# Side-chain replacements in a minibinder against UMP-CMP kinase

Target, UMP-CMP kinase: MRPKVVFVLGGPGAGKGTQCARIVEKYGYTHLSAGELLRDERKNPDSQYGELIEKYIKDGKIVPVEITISLLRREMDQTMAANAQKNKFLIDGFPRNQDNLQGWNKTMDGKADVSFVLFFDCNNEVMKIFTCLHGLQTADGELLEKKIQTYLQSTKPIIDLYEEMGKVKKIDASKSVDEVFDEVVKIFDKEG

Starting binder: SAIERWYEGQFRRYERRFLRTWDKYEKALQNGAPDDEEAQRLLRRALRIAERLRQLDEERKRAA

Predicted complex (target, then binder):
């Protein structure tokens, strides 16, 4: 049996966690958070990855994508082994960039069904930051805003790829929690 | 002038702090963050620094 996957994308402050919890309750998905899995693995004394993950995070380095995919796959396999009907997953916090997606495709092609990308489009704090930075220049005369990379810039290739396949569902997450969930319900009722 | 040099110095200090904070935030996001609260804390800190940069720029323009 193949897991069915929804990738949940959106930056901090978009309300993804609250919406994921409500989707779990209403539709019976299993919510997997990449960050939570990495954190839990760091706490596991028997983990082959725990010390390595700790070192990467303490050094301010990016954890190799293969570790993150291994943790996601392990959790999906364990969930379905315990109950084969729990084969629907919300994956939150992954993929975040093109390297993540390439690693996922290499490992998971033919082994999981990505139903769609659920994109929570809003980050009020990031928008406030860009408003504050607008027009400000560094010492060399370049715009300060150009020196920062955003979540949207790193996820854009992922969104574009899935949009070409007709598999992106965008939600305006600037609204209230209930209004945002009303849109989520419309999407998931159609999906079935 | 001394005032202009002072504002330039303050602006460069906060600019460096902002870029460093933003780098930590982006790396926390890419690793899936140890938890969501750390990324949110870094983002709020970056916002406060950005607000200070805007304020310094406005004060510098008024002093000119």
């Amino acid at each position: 049996m193949r897991p069915k996957v929804v990738f949940v994308l959106g930056g901090p402050g978009a309300g993804k966690g609250t919406q994921c919890a409500r989707i779990v309750e209403k539709y019976g998905y299993t919510h997997l958070s990449a960050g939570e899995l990495l954190r839990d693995e760091r706490k596991n004394p028997d983990s082959q990855y725990g010390e390595l993950i700790e070192k990467y995070i303490k050094d301010g380095k990016i954890v190799p994508v293969e570790i993150t995919i291994s943790l996601l796959r392990r959790e999906m396999d364990q969930t379905m082994a315990a109950n084969a009907q729990k084969n629907k997953f919300l994956i939150d916090g992954f993929p975040r960039n093109q390297d993540n997606l390439q690693g996922w495709n290499k490992t998971m092609d033919g082994k999981a069904d990505v139903s769609f990308v659920l994109f929570f489009d809003c980050n009020n704090e990031v928008m406030k930051i860009f408003t504050c930075l607008h027009g400000l220049q560094t010492a060399d005369g370049e715009l300060l805003e150009k020196k920062i990379q955003t979540y949207l810039q790193s996820t854009k290739p992922i969104i574009d790829l899935y949009e070409e396949m007709g598999k992106v569902k965008k939600i305006d997450a600037s609204k209230s929690v209930d209004e945002v969930f009303d849109e989520v319900v419309k999407i998931f009722d159609k999906e079935g | 002038s001394a005032i202009e040099r002072w504002y330039e110095g303050q602006f460069r200090r906060y600019e460096r702090r902002f870029l460093r904070t933003w780098d930590k935030y982006e790396k926390a996001l890419q690793n899936g963050a140890p938890d969501d609260e750390e990324a949110q804390r870094l983002l709020r800190r970056a916002l406060r620094i950005a607000e200070r940069l805007r304020q310094l720029d406005e004060e510098r323009k008024r002093a000119a």

All structures and binding effects described here were computed rather than measured, and they may be mistaken.

Trial 1. Arg12→Val + Glu15→Lys gave a far poorer predicted binder than the starting design, which remained the baseline. In the binder's first helix, Arg12 had hydrogen-bonded to the backbone of target Gln137, and Glu15 had rested against target Thr138 and Leu144. The variant could not be placed reliably on the target, and the loss of the arginine could not be separated from the charge reversal at position 15.

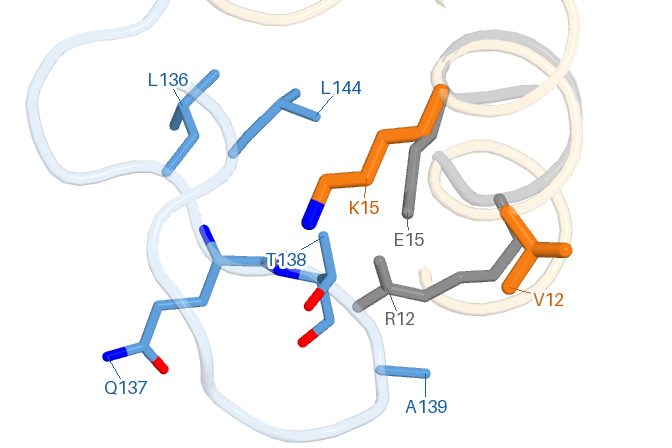
Arg12→Val + Glu15→Lys laid onto the baseline pose, with old side chains in gray, new ones in orange and target residues, including Gln137, Thr138 and Leu144, in blue. Only one of the repeated predictions is pictured each time, with dashes for its possible hydrogen bonds; the text goes by what most predictions agree on, which may be fewer bonds.

Trial 2. Gln30→Glu left predicted binding essentially unchanged and was not kept. The glutamine had touched target Ile62, whereas the similarly sized but charged glutamate found no lasting partner. That contact therefore seemed to contribute little.

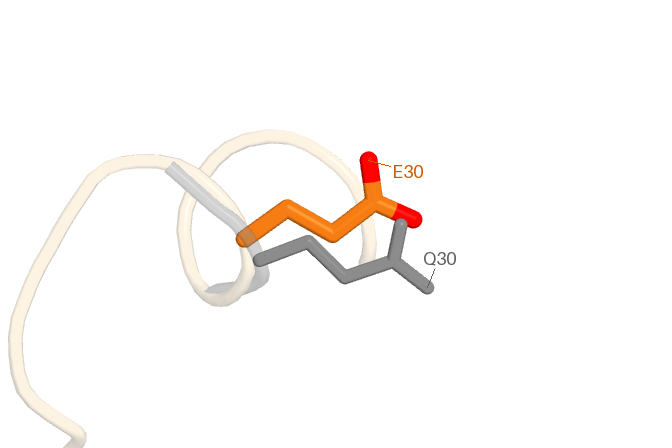
Gln30→Glu, with the old binder laid onto the new pose and no target residue near enough to draw.

Trial 3. With Gln40→His + Leu43→Lys, the design became a far poorer predicted binder, and the baseline stood. Both original residues, in the second helix, had lain against target Pro12, and Leu43 had also reached target Glu125 and Val126. The variant had no dependable pose. Putting a charge into the leucine's largely nonpolar setting was a plausible cause, although the histidine may have contributed.

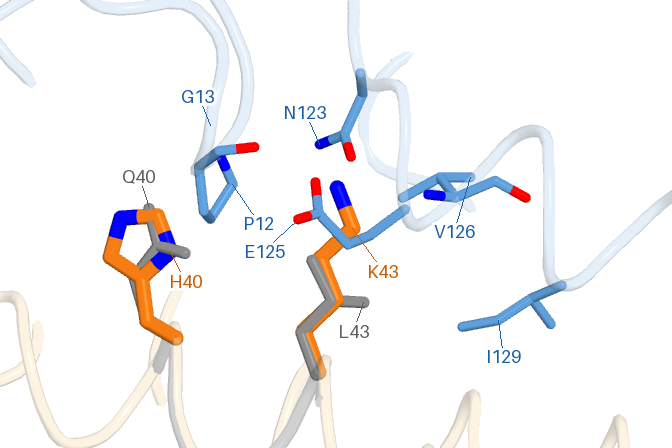
Gln40→His + Leu43→Lys laid onto the baseline pose, near target Pro12, Glu125 and Val126.

Trial 4. Tyr25→Phe produced a better predicted binder and became the baseline. Without its hydroxyl, this first-helix ring kept its contact with target Pro12 and also met target Tyr151. Nearby, binder Trp22 exchanged contacts with target Gln149 and Thr150 for packing against Lys147 and Tyr151. A wholly nonpolar ring probably sat more comfortably between the proline and the tyrosine, since a buried hydroxyl is costly without a hydrogen-bonding partner.

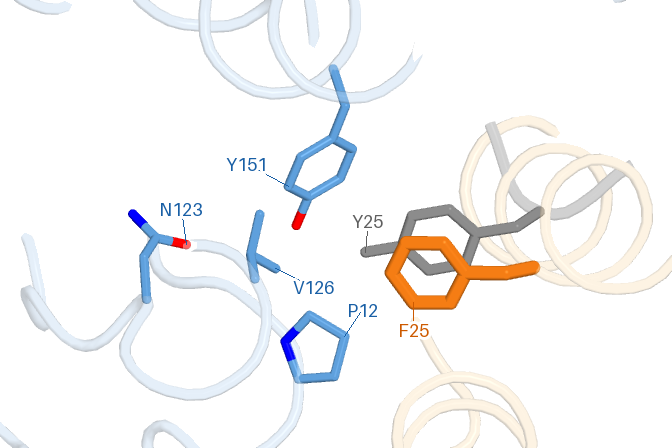
Tyr25→Phe with target Pro12, Asn123, Val126 and Tyr151.

Trial 5. Arg12→Met + Ala33→Tyr was neither a better nor a poorer predicted binder, and was set aside. Methionine gave up the arginine's contacts with target Gln137 and Ala139. In the loop between the binder's helices, where alanine had only grazed the target, tyrosine lay against target Arg39, Arg42 and Ile57 and hydrogen-bonded to Arg42. The gain and loss may have cancelled, or both may have been minor.

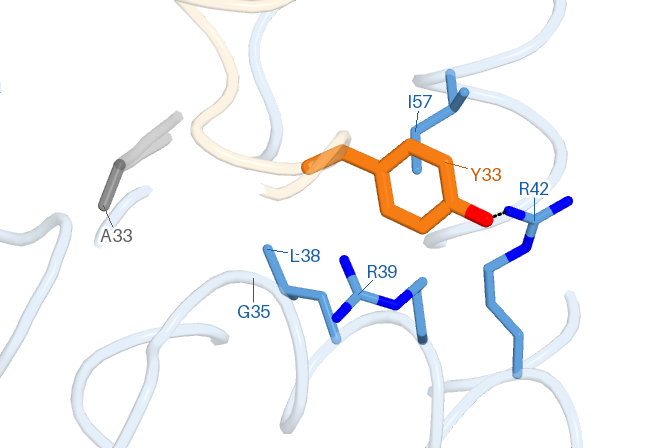
Ala33→Tyr near target Arg39, Arg42 and Ile57, with the old binder laid onto the new pose.

Trial 6. Arg12→Glu + Leu47→Gly made no appreciable difference to predicted binding, so the baseline was retained. Glu12 held no steady contact, glycine gave up most of the leucine's packing against target Lys128 and Ile129, and binder Arg54 lost its hydrogen bonds to the target backbone. The contacts did not explain this tolerance. The apparent indifference of position 12 did, however, cast suspicion on Lys15 in trial 1.

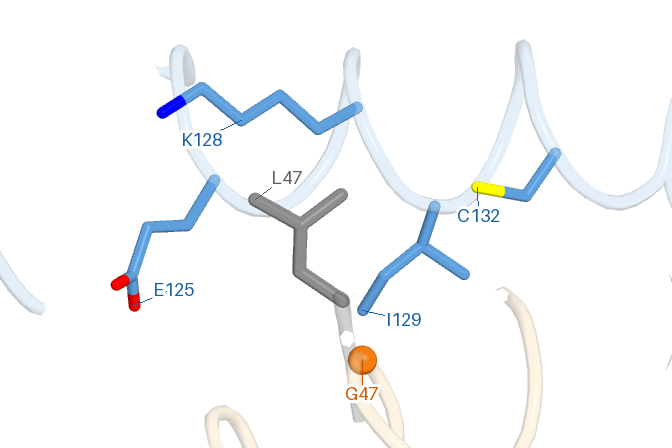
Leu47→Gly with target Glu125, Lys128, Ile129 and Cys132.

Trial 7. Glu26→Leu + Ala33→Tyr yielded a poorer predicted binder and was dropped. Leucine packed against target Tyr151, which the glutamate had only brushed, and Tyr33 again hydrogen-bonded to target Arg42 amid broad packing. Because the tyrosine had been tolerated in trial 5, albeit with a different partner, Leu26 was the likelier liability. It may have removed a useful negative charge near target Lys147.

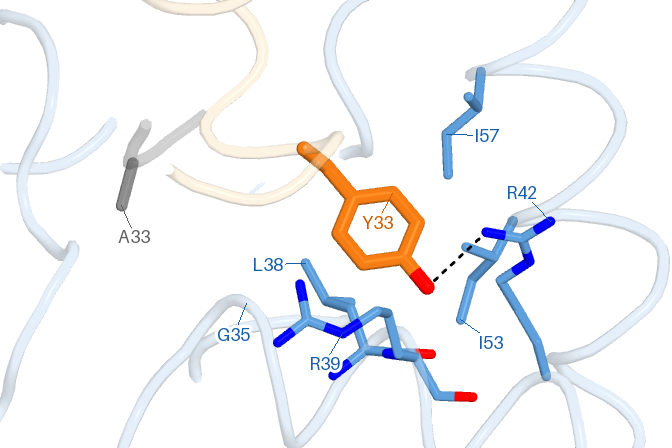
Ala33→Tyr near target Gly35, Leu38, Arg39, Arg42 and Ile57, with the old binder laid onto the new pose.

Trial 8. Glu15→Ser + Leu29→Tyr made a better predicted binder, and both replacements were carried forward. The small serine met target Asp140 in place of Thr138 and Ala139, while Tyr29 lay against target Arg96 and Tyr151, where leucine had packed against Pro12 and Tyr151. Binder Phe18 also gained target Leu144 and Ile148. Removing an acid near the aspartate, or setting an aromatic face against the arginine, could each have helped; neither was tested alone.

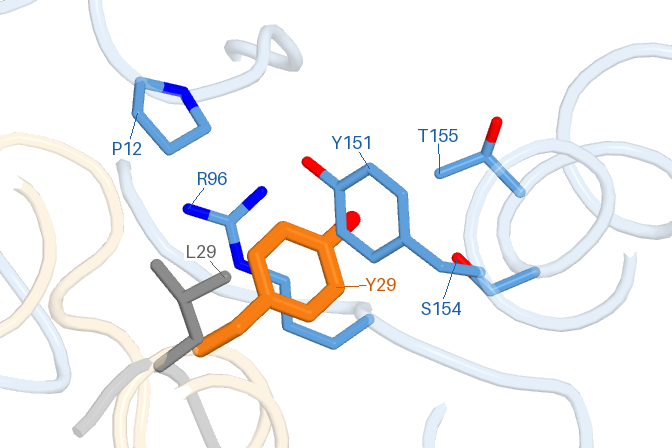
Leu29→Tyr with target Pro12, Arg96 and Tyr151.

Trial 9. Phe25→Leu resulted in a poorer predicted binder, and phenylalanine was retained. Leucine still touched target Pro12 but no longer reached Tyr151, with which binder Tyr29 also lost contact. Nonpolar character alone thus seemed insufficient at position 25. Of tyrosine, leucine and phenylalanine, the favored residue was the one that bridged both target side chains.

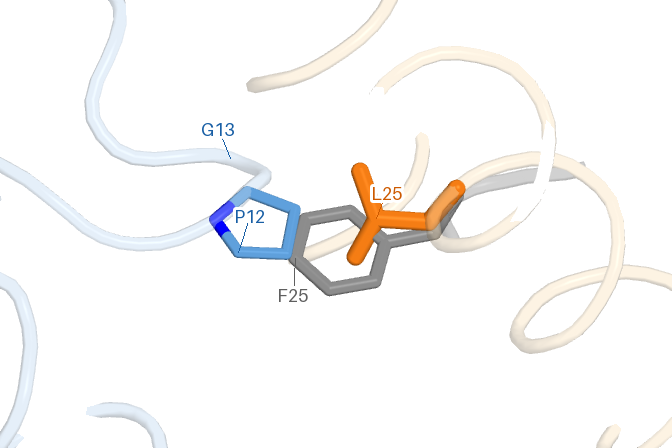
Phe25→Leu beside target Pro12 and Gly13, with the old binder laid onto the new pose.

Trial 10. The pair Phe25→Leu + Arg60→Glu was a poorer predicted binder than the baseline and was not adopted. Binder positions 25 and 29 again lost target Tyr151, and glutamate, near the end of the second helix, lacked the arginine's hydrogen bond to the backbone of target Gln137. Binder Asp57 bonded to that backbone instead. Since Leu25 alone had been unfavorable, no separate cost could be assigned to Glu60.

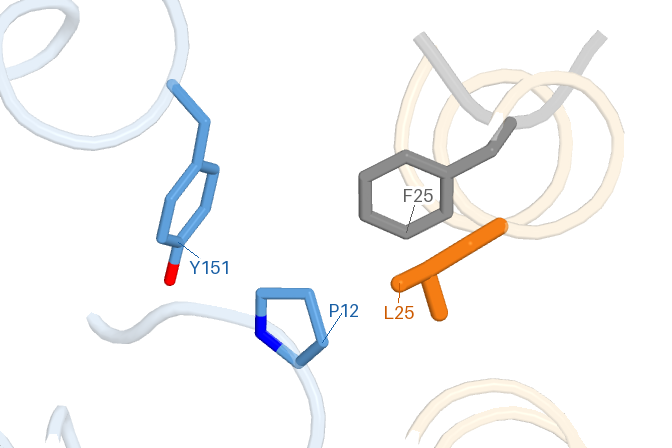
Phe25→Leu with target Pro12 and Tyr151.

Trial 11. Ala46→Met + Asp57→Asn, both in the second helix, gave a poorer predicted binder and were discarded. Methionine, despite its length, only skimmed target Ile129, as alanine had, and asparagine kept the aspartate's contact with target Leu136. Elsewhere, binder Leu43 lost target Val126, while binder Leu53 gained Leu136. These mixed shifts offered no clear explanation.

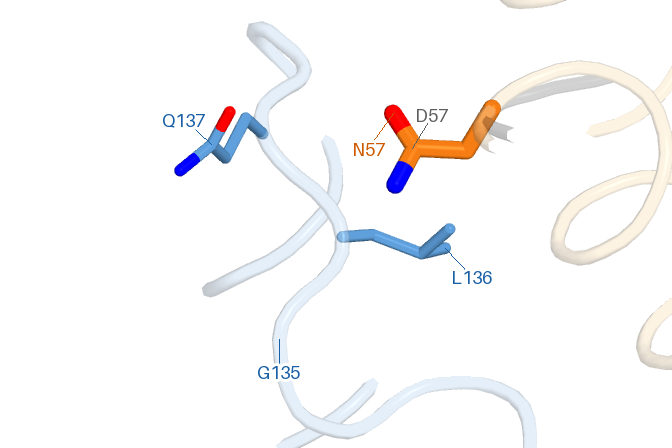
Asp57→Asn with target Gly135, Leu136 and Gln137.

Trial 12. After Lys27→Leu + Pro34→Ile, the design was a better predicted binder and became the baseline. Leucine kept the lysine's contacts with target Gly60 and Ile62 while removing a positive charge beside target Lys61. In the binder's loop, the backbones of Ile34 and Gly32 now hydrogen-bonded to target Arg39, and in the first helix Asp23 formed a salt bridge with target Lys147. Relief of charge repulsion and release of the proline's backbone constraint were both plausible contributors.

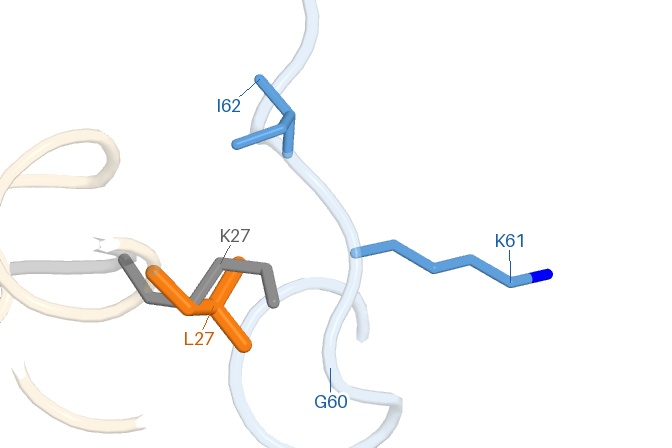
Lys27→Leu with target Gly60, Lys61 and Ile62.

Trial 13. Leu19→Pro + Ala50→Ser led to a poorer predicted binder and was not kept. Proline still touched target Leu144 and Lys147, but along the same helix Ser15 lost target Asp140 and Phe18 lost target Leu144, consistent with proline's tendency to distort helices. Serine brought a hydroxyl against the nonpolar target residues Ile129 and Leu133 and lost Cys132. Either replacement could have been responsible.

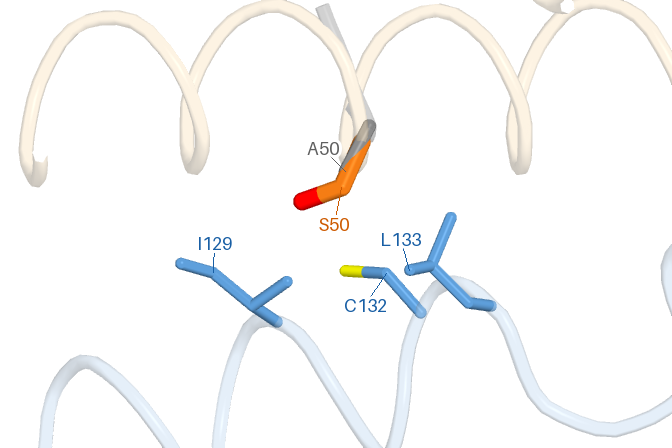
Ala50→Ser with target Ile129, Cys132 and Leu133.

Trial 14. Tyr29→Arg + Gln30→Met was a poorer predicted binder, leaving the baseline in place. Arginine preserved the backbone hydrogen bond to target Arg96, but traded the tyrosine's packing against target Pro12 and Arg96 for Tyr151. Methionine packed against Arg96, which glutamine had scarcely reached. Binder Asp36 also lost its hold on target Pro12 and Gly13. A positive charge so near the target's arginine may have been unfavorable.

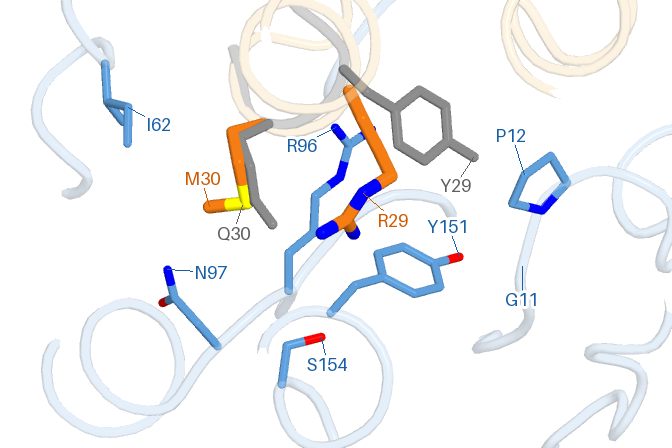
Tyr29→Arg + Gln30→Met with target Pro12, Ile62, Arg96 and Tyr151.

Trial 15. With Tyr29→Glu + Gln30→Met, predicted binding was about level with the baseline, which was kept. Glutamate retained the contact with target Pro12 and the backbone bond to Arg96, and added a salt bridge to Arg96 and a hydrogen bond to target Tyr151. This variant differed from the previous one only at position 29, so glutamate was favored over arginine there. Its polar interactions perhaps made up for the missing ring.

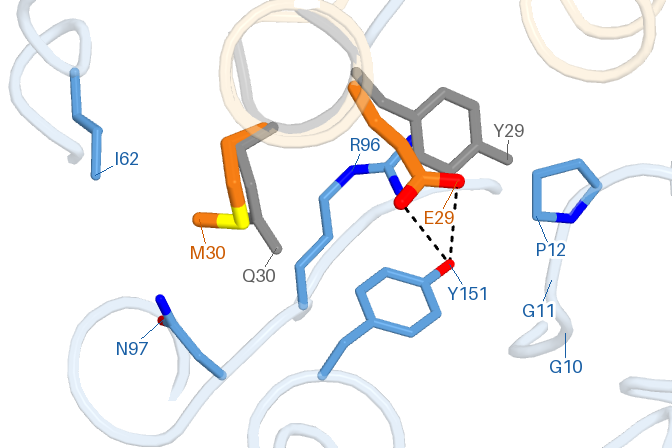
Tyr29→Glu + Gln30→Met with target Pro12, Arg96, Asn97 and Tyr151.

Trial 16. Phe18→Leu + Leu53→Phe produced a poorer predicted binder and was rejected. Phe18 had spanned target Ile129, Leu133, Leu144 and Ile148, whereas leucine reached only Leu133 and Leu144. The new ring at position 53 packed against target Leu136. It seemed that added bulk at the edge of this hydrophobic patch could not replace a ring at its center, though the replacements were not separated.

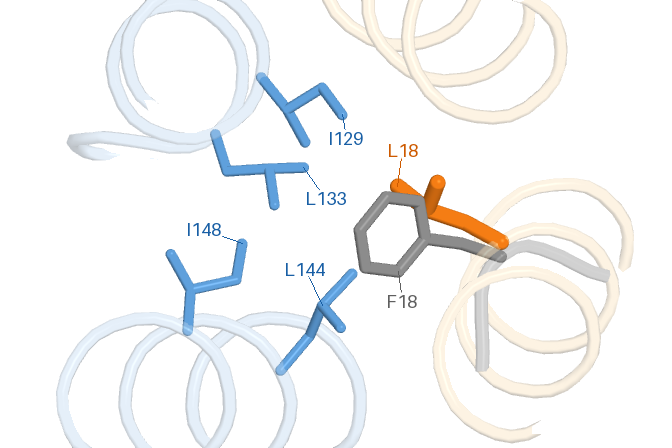
Phe18→Leu with target Ile129, Leu133, Leu144 and Ile148.

Trial 17. Combining Tyr29→Arg + Glu51→Lys gave a poorer predicted binder, and neither replacement was retained. Arg29 hydrogen-bonded to target Ser154 but again lacked the packing against target Pro12 and Arg96, while Lys51 largely withdrew from target Cys132. The backbone bond from binder Ile34 to target Arg39 also disappeared. The result added to the evidence against arginine at position 29, without clearing Lys51.

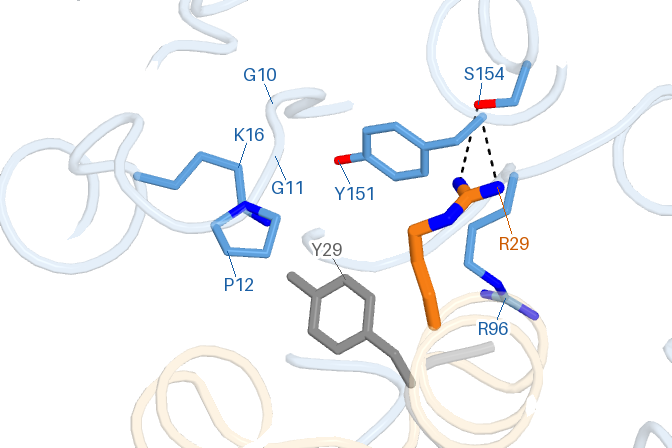
Tyr29→Arg with target Pro12, Lys16, Arg96, Tyr151 and Ser154.

Trial 18. Trp22→Asp + Ala50→Phe made a far poorer predicted binder, and the baseline stood. Tryptophan had covered target Val126, Lys147, Ile148 and Tyr151, and alanine had fitted closely against target Ile129, Cys132 and Leu133. No trustworthy pose emerged for the variant. A small acid probably could not substitute for the broad indole ring, and phenylalanine may have been too large for the alanine's space.

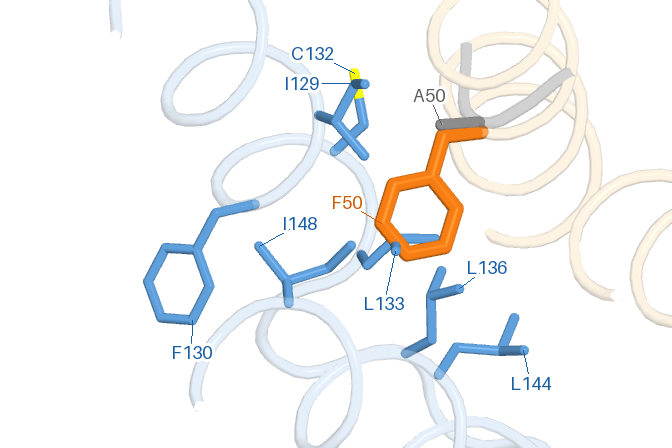
Ala50→Phe laid onto the baseline pose, among target Ile129, Cys132, Leu133 and Leu144.

The best design overall was that of trial 12, a far better predicted binder than the start, with a confidently modelled interface. It carried Glu15→Ser + Tyr25→Phe + Lys27→Leu + Leu29→Tyr + Pro34→Ile.

Final binder: SAIERWYEGQFRRYSRRFLRTWDKFELAYQNGAIDDEEAQRLLRRALRIAERLRQLDEERKRAA

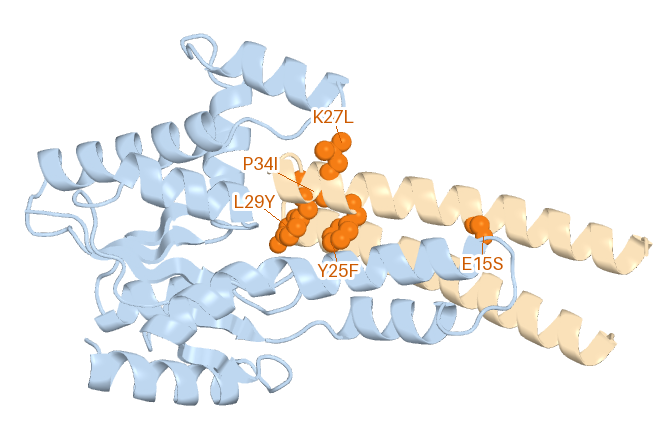
The whole final complex, with the target in pale blue, the binder in pale orange and side chains that differ from the start as orange spheres.

Overall, the predictions favored a binder with an aromatic face on its first helix: Phe18 on the hydrophobic patch around target Leu133 and Ile148, Trp22 between target Val126 and Tyr151, and Phe25 bridging target Pro12 and Tyr151. Of these, only position 25 was tested alone, and there phenylalanine surpassed both tyrosine and leucine. Beside target Arg96, binder position 29 suited tyrosine or glutamate. On the second helix, the favored designs kept a nonpolar Leu43 and a small Ala50. Serine at 15, leucine at 27 and isoleucine at 34 were also favored, each as half of a pair, whereas binder positions 12, 30 and 47 tolerated change.

The predictions disfavored variants with a positive charge at binder position 15, 29 or 43, a smaller side chain in place of the ring at 18, 22 or 25, leucine at 26, proline within the first helix, or a polar or bulky residue at 50. Most of these cautions rested on paired replacements. Added contacts alone did not ensure better predicted binding, and the favored designs preserved the nonpolar core while avoiding like charges around it.